Q: The target is a DUF2207 domain-containing protein from Bacteria candidate phyla.

Target sequence: MDPLLLSTHDTGYEQPDGATIAKVLASLDGGRNVQATLGTSDTCYLQATGSVEHGFGLDLQEGSLERRFRTRDRALPLAWVTEAFQRYARADMGWRAEVEWEQERIEVPRESWMNSWWAYVGLMVAVAGAVWAWHAWRAAP

Starting minibinder sequence: MIINMKTGMWKKELEKVLKSESDDPAIFVFAVNEKIDKDLKKDADDLIKYLDKNGVGLRVIDNKEYKEVQFYFEGHPIHVIVIKL

Folding the sequences together gives this model.
Amino acid sequence: MDPLLLSTHDTGYEQPDGATIAKVLASLDGGRNVQATLGTSDTCYLQATGSVEHGFGLDLQEGSLERRFRTRDRALPLAWVTEAFQRYARADMGWRAEVEWEQERIEVPRESWMNSWWAYVGLMVAVAGAVWAWHAWRAAP
Amino acid sequence: MIINMKTGMWKKELEKVLKSESDDPAIFVFAVNEKIDKDLKKDADDLIKYLDKNGVGLRVIDNKEYKEVQFYFEGHPIHVIVIKL
């Protein structure tokens, strides 16, 4: 069981309660104190960047670099962000539908060796399989 | 903003980020095969060392698939991701 950790540039809180979350977010004034992260692992977290004065952008990673998202609104008000963090802490993810998101597509190349004809053969097989799987998946009841 | 890095780029790209007025994190992505991309690996290490010396480290992630270091440097949140190919 991975503990929930709230962290800033110099401070960490294990299993933070709602009041602690609110206090930490209210302390974000920019500069060094520009970011707070709430998560269960290095790859599963909700992160706020910004300040109380100018608002916040949210970033969410759901297990991998391919599932990394950011809010389009980068000036979300403190009260809304605080509620989102408190809901995240109790595994209530309903708030995600209340804002618009943009996926941060960080490309993760599998291999950079392009001089192998075996790689070409493997690619052709994978493409054919993916097309087949897409059609089967889309047709599933 | 995501910046996919090639050898020899990091100083120029960092300068561009510093001239930007964006509050969003700038994300420098190095996709490195340590067996064949020694110059790119060195660039990634140099950027991390530079930011660590001159900025504020916010968060470090280091797992089997990638290393990510998040910094605050001269008014900008900067994330450096080194993908381990």

A: All structures and outcomes here are computed, not measured, with each design judged at its predicted interface.

Q: What does the binder mutation I2E do?

A: Predicted binding is unchanged, so the starting design remains the running best. Ile2, in the binder's first strand, packs against the target's Glu104, Arg105 and Ile106. Glutamate hydrogen-bonds to the Arg105 backbone, but gives up Ile106 and brings a negative charge near Glu104. The gain and the costs may cancel.

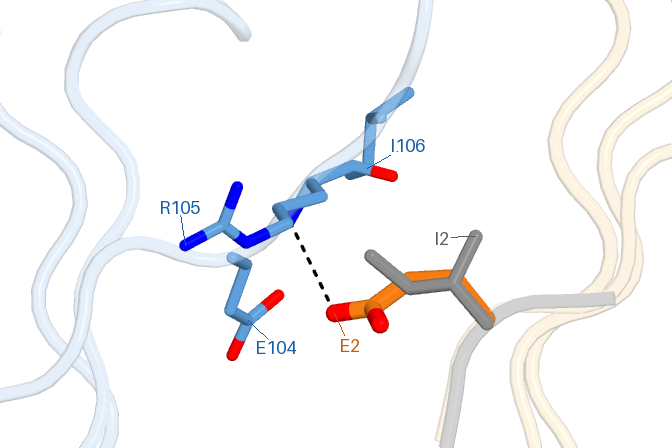
I2E beside target Glu104, Arg105 and Ile106, with the old side chain gray, the new one orange and target residues blue. Only one of the repeated predictions is pictured each time, with dashes for its possible hydrogen bonds; a bond that most other predictions lack is treated as absent in the text.

Q: And I81V, in the binder's fifth strand?

A: It ranks about level and is not kept. Ile81 rests on target Leu65, whereas the shorter valine only grazes Leu65 and Arg68. Binder His79 also loses its hydrogen bond to target Arg68. Neither contact seems decisive here.

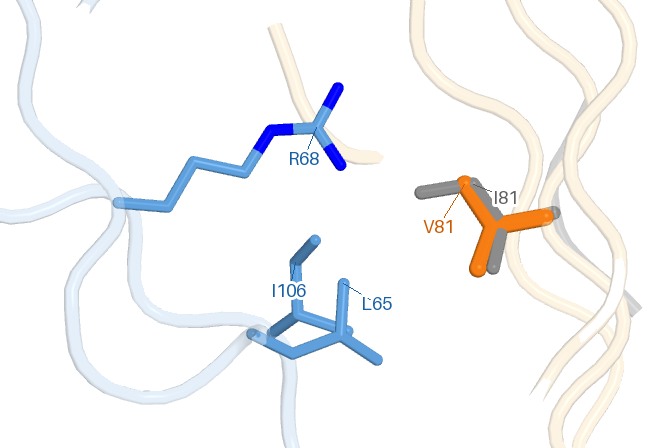
I81V with target Leu65, Arg68 and Ile106.

Q: How does L58W fare in the third strand?

A: The calculation has no real preference, so leucine stays. Tryptophan keeps Leu58's packing against target His9 and Gln35 and adds Thr8. Binder Pro25 and Tyr72 gain contacts, while Val56, Gln70 and His79 lose some. The large ring apparently fits, with no net benefit.

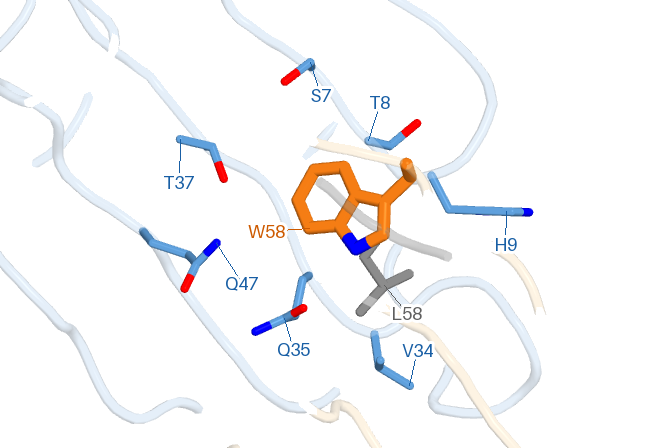
L58W among target residues including Thr8, His9 and Gln35.

Q: What about N4Y, K49D and P77Y together?

A: Predicted affinity is higher, and this becomes the running best. In the first strand, Asn4 has no lasting contact, but Tyr4 hydrogen-bonds to the backbone of target Glu107. In the fifth, Pro77 only brushes target Thr49, while Tyr77 lies against Val34 and Thr49 and bonds to the Gly50 backbone. Binder position 49, in the second helix, makes no stable contact either way.

Binder Arg59 also gains a hydrogen bond to target Gln47, and His79 loses its bond to Arg68. Tyrosine offers both a packing surface and a hydroxyl, which plausibly helps, but no single mutation can take the credit.

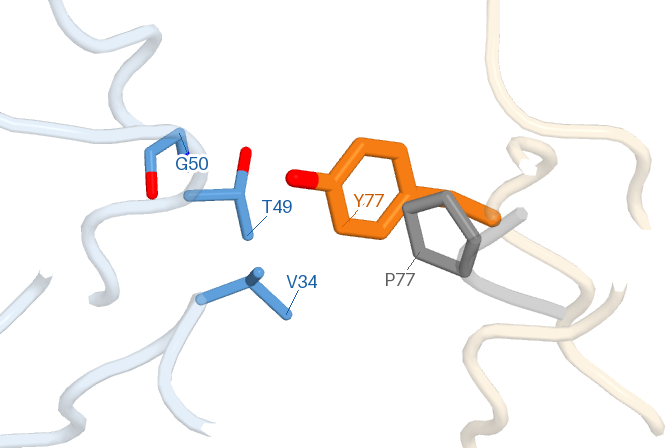
P77Y with target Val34, Thr49 and Gly50.

Q: On that background, what comes of Y4K, V56W and I81Y?

A: The design ranks far lower and is dropped. Lys4 loses the backbone bond to target Glu107. Trp56 adds target Gly31 to valine's contact with Arg32, and Tyr81 packs against Leu65 and Ile106 and bonds to Arg68. Elsewhere, binder Tyr66 loses target Thr43 and Gln61, and Arg59 loses Gln47. The bulkier rings may displace their neighbors, though their effect cannot be separated from the loss of Tyr4.

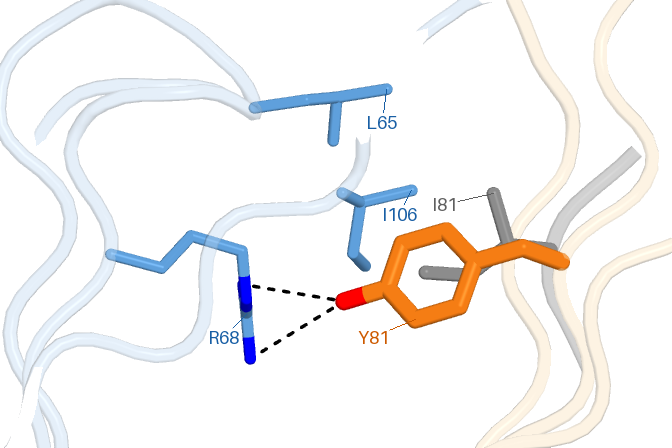
I81Y with target Leu65, Arg68 and Ile106.

Q: How do Y4D, I61N and Y72H compare with the running best?

A: They are inferior by the score and are not kept. Asp4 loses the bond to target Glu107, an acidic neighbor that may repel it. Asn61, in the third strand, keeps isoleucine's contact with target Asp42 and adds a bond to its backbone. His72, in the fourth, meets target Val34 as tyrosine does. Binder Arg59 again loses Gln47. Losing Tyr4 is a plausible cause, but it is not isolated.

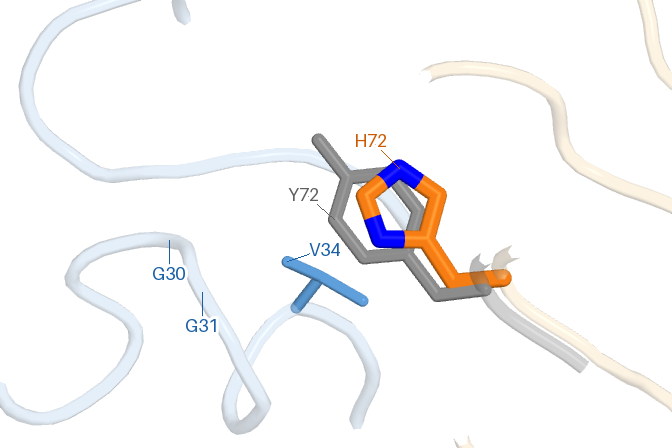
Y72H with target Gly30, Gly31 and Val34.

Q: What happens with K12E?

A: Predicted affinity holds steady, and Lys12 stays. Neither side chain at this position in the binder's first helix makes a lasting target contact, which probably explains why reversing the charge matters so little.

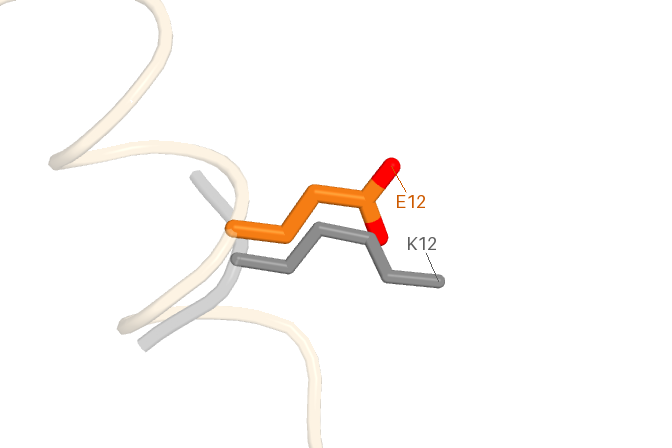
K12E, with no target residue near enough to be drawn.

Q: And A31Y, in the second strand?

A: It ranks about the same and is not adopted. Ala31 touches target Pro109. Tyrosine keeps that contact, packs against Glu107 and hydrogen-bonds to its backbone. There is evidently room for the ring, but the contacts do not explain why it brings no gain.

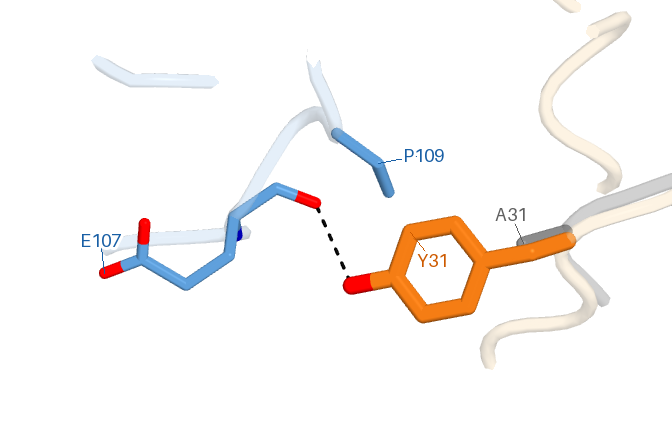
A31Y with target Glu107 and Pro109.

Q: What is the result of L58I, D62E and Y77R?

A: The calculation strongly disfavors the set, so it is discarded. In the running best, Leu58 lies against target Val34 and Gln35; isoleucine trades Val34 for His9. Binder position 62 only skims target Asp42 with either acid. Arg77 bonds to target Thr49 but loses tyrosine's contacts with Val34 and Gly50, and sits near the likewise positive Arg74. Binder Arg59 loses Gln47 too. Charge repulsion and poorer coverage of Val34 could both contribute.

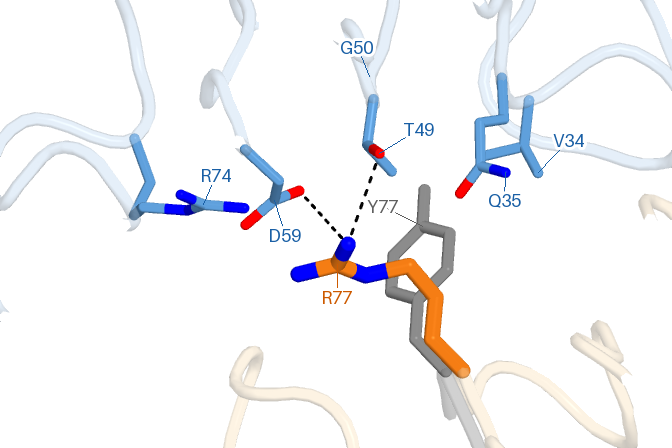
Y77R among target residues including Val34, Thr49, Gly50 and Arg74.

Q: What about I61A, Y66H and Q70S?

A: Predicted binding is greatly reduced, and none is carried forward. Ala61 still touches target Asp42. In the fourth strand, His66 keeps target Leu65 but loses tyrosine's packing on Thr43 and hydrogen bond to Gln61. Ser70 loses glutamine's bonds to target Gln35 and Gln47, and binder Arg59 switches from Gln47 to the Asp42 backbone. The shorter side chains probably cannot reach across to their former partners.

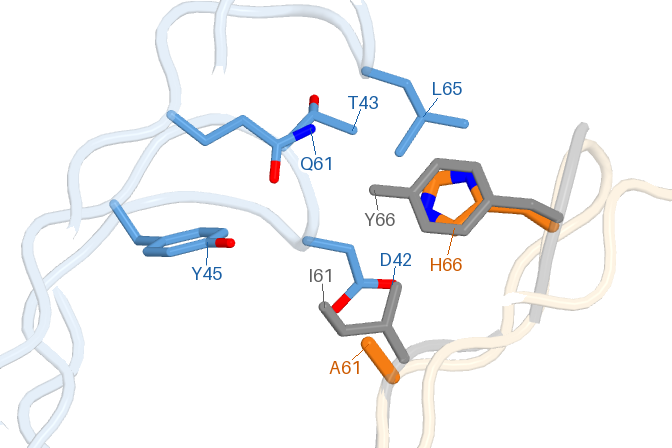
Y66H and I61A with target Asp42, Thr43, Tyr45, Gln61 and Leu65.

Q: Does V56Y change the ranking?

A: Not appreciably, so valine stays. Both residues pack against target Arg32 from the binder's third strand, and the larger ring finds no additional partner.

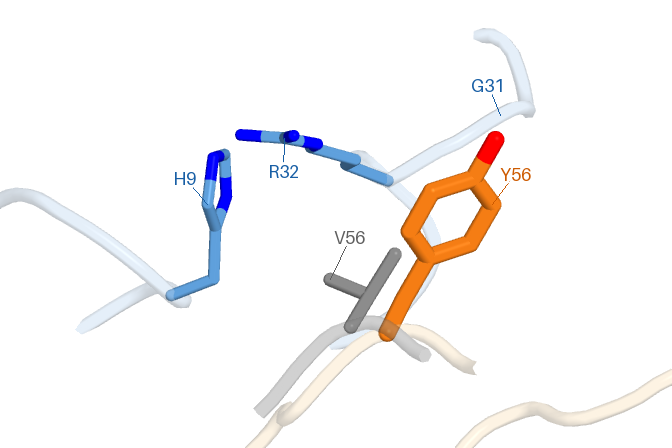
V56Y with target His9, Gly31 and Arg32.

Q: And E68D, in the fourth strand?

A: Predicted binding is essentially unchanged, and Glu68 is retained. Aspartate preserves the salt bridge to target Arg68, and binder His79 regains its hydrogen bond to that arginine. Either acid seems long enough for the pairing.

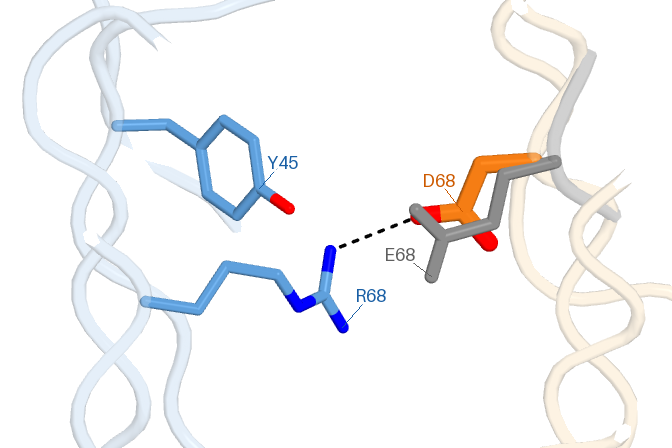
E68D with target Tyr45 and Arg68.

Q: How do V56L, L58Y and R59H fare together?

A: Predicted affinity is much lower, so the running best stands. Leu56 and Tyr58 keep their predecessors' contacts, and both add target His9. His59 retains target Thr37 but loses arginine's packing on Tyr45 and bond to Gln47. Binder Ile61 picks up Tyr45, while Tyr72 leaves Val34. Losing arginine's long reach is a reasonable suspect, although crowding in this strand could also matter.

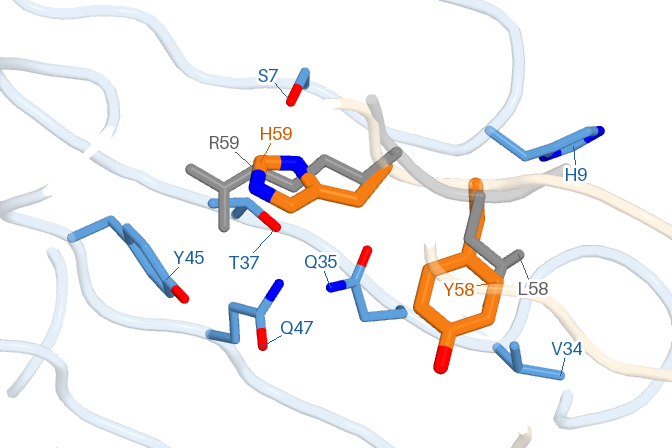
L58Y and R59H near target His9, Val34, Gln35, Thr37, Tyr45 and Gln47, with the old binder laid onto the new pose.

Q: What does L58G do alone?

A: It ranks far lower and is dropped. Glycine loses leucine's packing against target Val34 and Gln35, and neighboring Arg59 loses its bond to Gln47. Since tryptophan is tolerated on the starting design, this position seems to need nonpolar bulk more than one exact shape. Glycine may also loosen the strand.

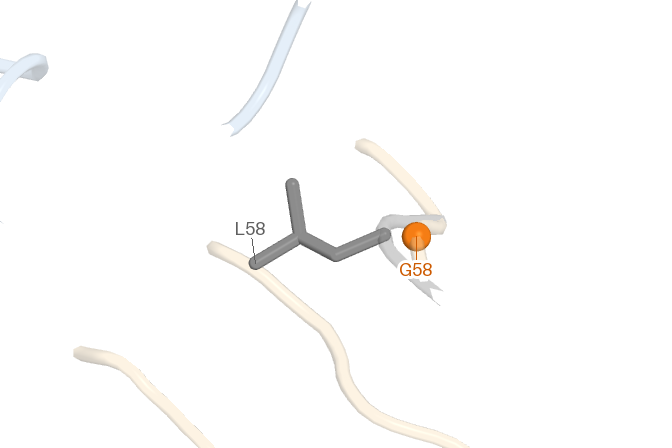
L58G, with the old binder laid onto the new pose and no target residue close enough to draw.

Q: And Y66M?

A: Predicted binding is reduced, so Tyr66 stays. Tyrosine packs against target Thr43 and Leu65 and hydrogen-bonds to Gln61, whereas methionine just grazes Leu65. A flexible nonpolar chain apparently cannot replace the flat ring and its hydroxyl, which may also account for part of the drop in the round containing Y66H.

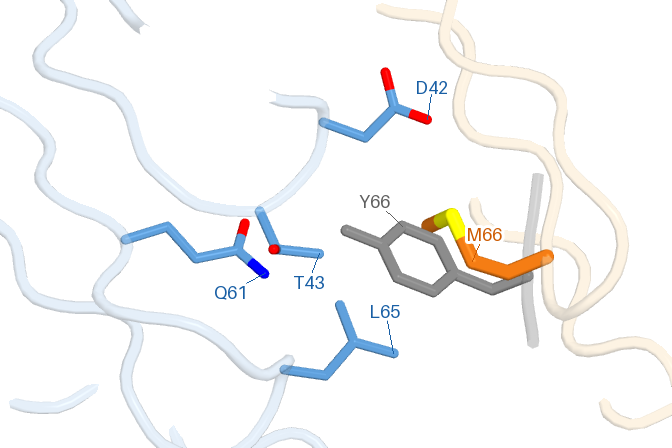
Y66M with target Asp42, Thr43, Gln61 and Leu65.

Q: What comes of H79K, in the fifth strand?

A: It is superior by the score and becomes the running best. His79 has only a faint contact with target Arg68. Lysine forms salt bridges with target Asp59 and Glu104, which seem to outweigh its closeness to the positive Arg68. Binder Asp23 and Ile27 gain packing on target Arg74 and Glu104, respectively, while Asp24 comes near the like-charged Glu102. Binder Arg59 loses its bond to Gln47 and Gln70 its bond to Gln35, so neither bond looks essential.

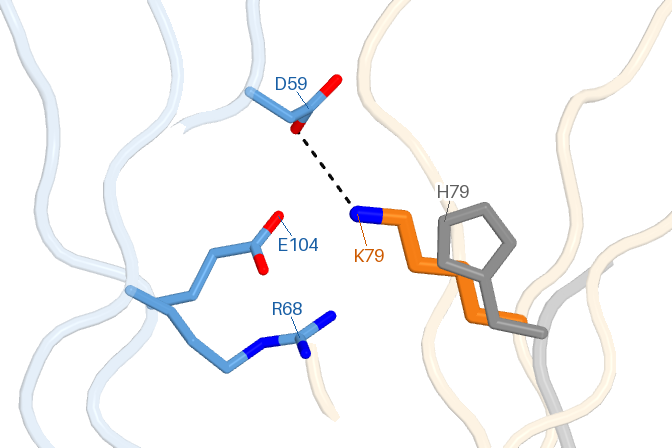
H79K with target Asp59, Arg68 and Glu104.

Q: What about Y77P, K79H and L85Q?

A: The design ranks about level, so the running best is unchanged. Pro77 keeps target Thr49 but loses Val34 and Gly50. His79 exchanges the salt bridges for a hydrogen bond to target Arg68. At the binder's end, Gln85 only brushes target Pro109, much as leucine does. Meanwhile, binder Ile2 gains target Arg105 and Ile106, Gln70 regains Gln35, Asp24 moves away from Glu102, and Ile83 loses Leu65. These shifts may compensate, but the contacts do not settle it. Tyr77 and Lys79 are evidently not the only way to rank this well.

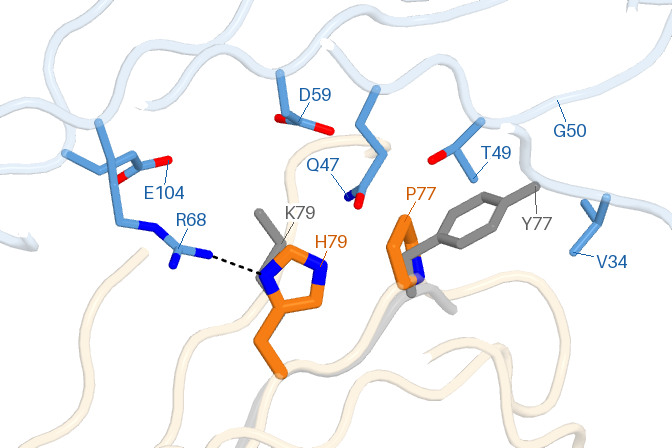
K79H and Y77P among target residues including Val34, Thr49, Gly50, Asp59, Arg68 and Glu104.

Q: And L58P?

A: It is heavily disfavored by the calculation and is not kept. Proline loses leucine's packing against target Val34 and Gln35, and it lacks the backbone NH that a regular strand uses for pairing. Binder Val56, Tyr72 and Tyr77 gain contacts nearby, while Ile2 and Asp23 lose theirs with target Glu104 and Arg74, suggesting a wider shift. As with glycine, lost packing and a disturbed strand are both plausible causes.

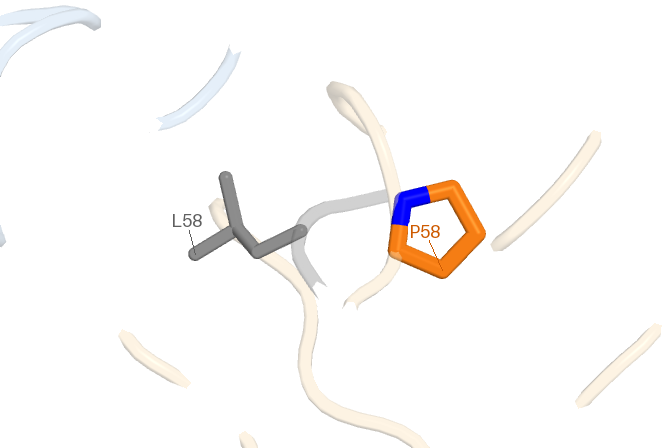
L58P, with the old binder laid onto the new pose and no target residue within drawing range.

Q: Which design is best overall?

A: The one carrying N4Y, K49D, P77Y and H79K. It ranks far higher than the start, and its interface is predicted with confidence.

Final sequence: MIIYMKTGMWKKELEKVLKSESDDPAIFVFAVNEKIDKDLKKDADDLIDYLDKNGVGLRVIDNKEYKEVQFYFEGHYIKVIVIKL

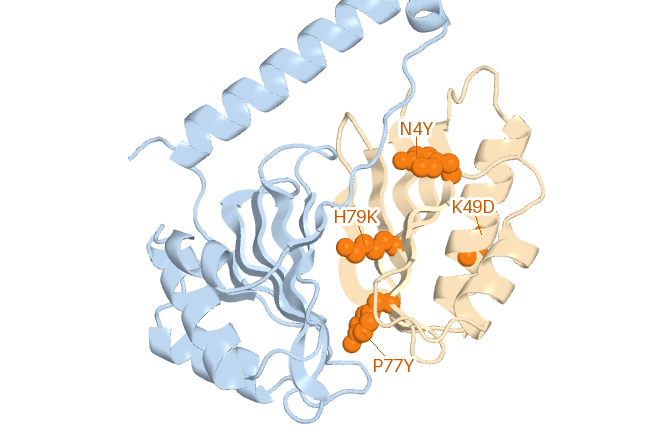
The whole final complex, with the target pale blue, the binder pale orange and side chains that differ from the start as orange spheres.

Q: What does this target want from a binder?

A: The predictions favor a sheet that combines nonpolar packing with well-placed polar groups. The clearest preferences are a bulky nonpolar residue at binder position 58, against target Val34 and Gln35, and tyrosine at 66, against target Thr43, Leu65 and Gln61. Lysine at 79 is favored between target Asp59 and Glu104, though histidine ranks similarly in another combination.

Evidence from grouped mutations also supports Tyr4 reaching the target's Glu107 backbone, Arg59 lying on target Thr37 and Tyr45, Gln70 bonding to target Gln47 and, less firmly, Tyr77 covering target Val34 and Thr49. Either acid at binder position 68 pairs with target Arg68, and binder Asp24 bridges to target Arg70, though it is never varied.

The predictions argue against glycine or proline at 58 and methionine at 66. More tentatively, they disfavor charged replacements for Tyr4, arginine at 77, and shorter side chains at 59 and 70. Extra bulk alone at 31, 56 or 58 brings no predicted gain.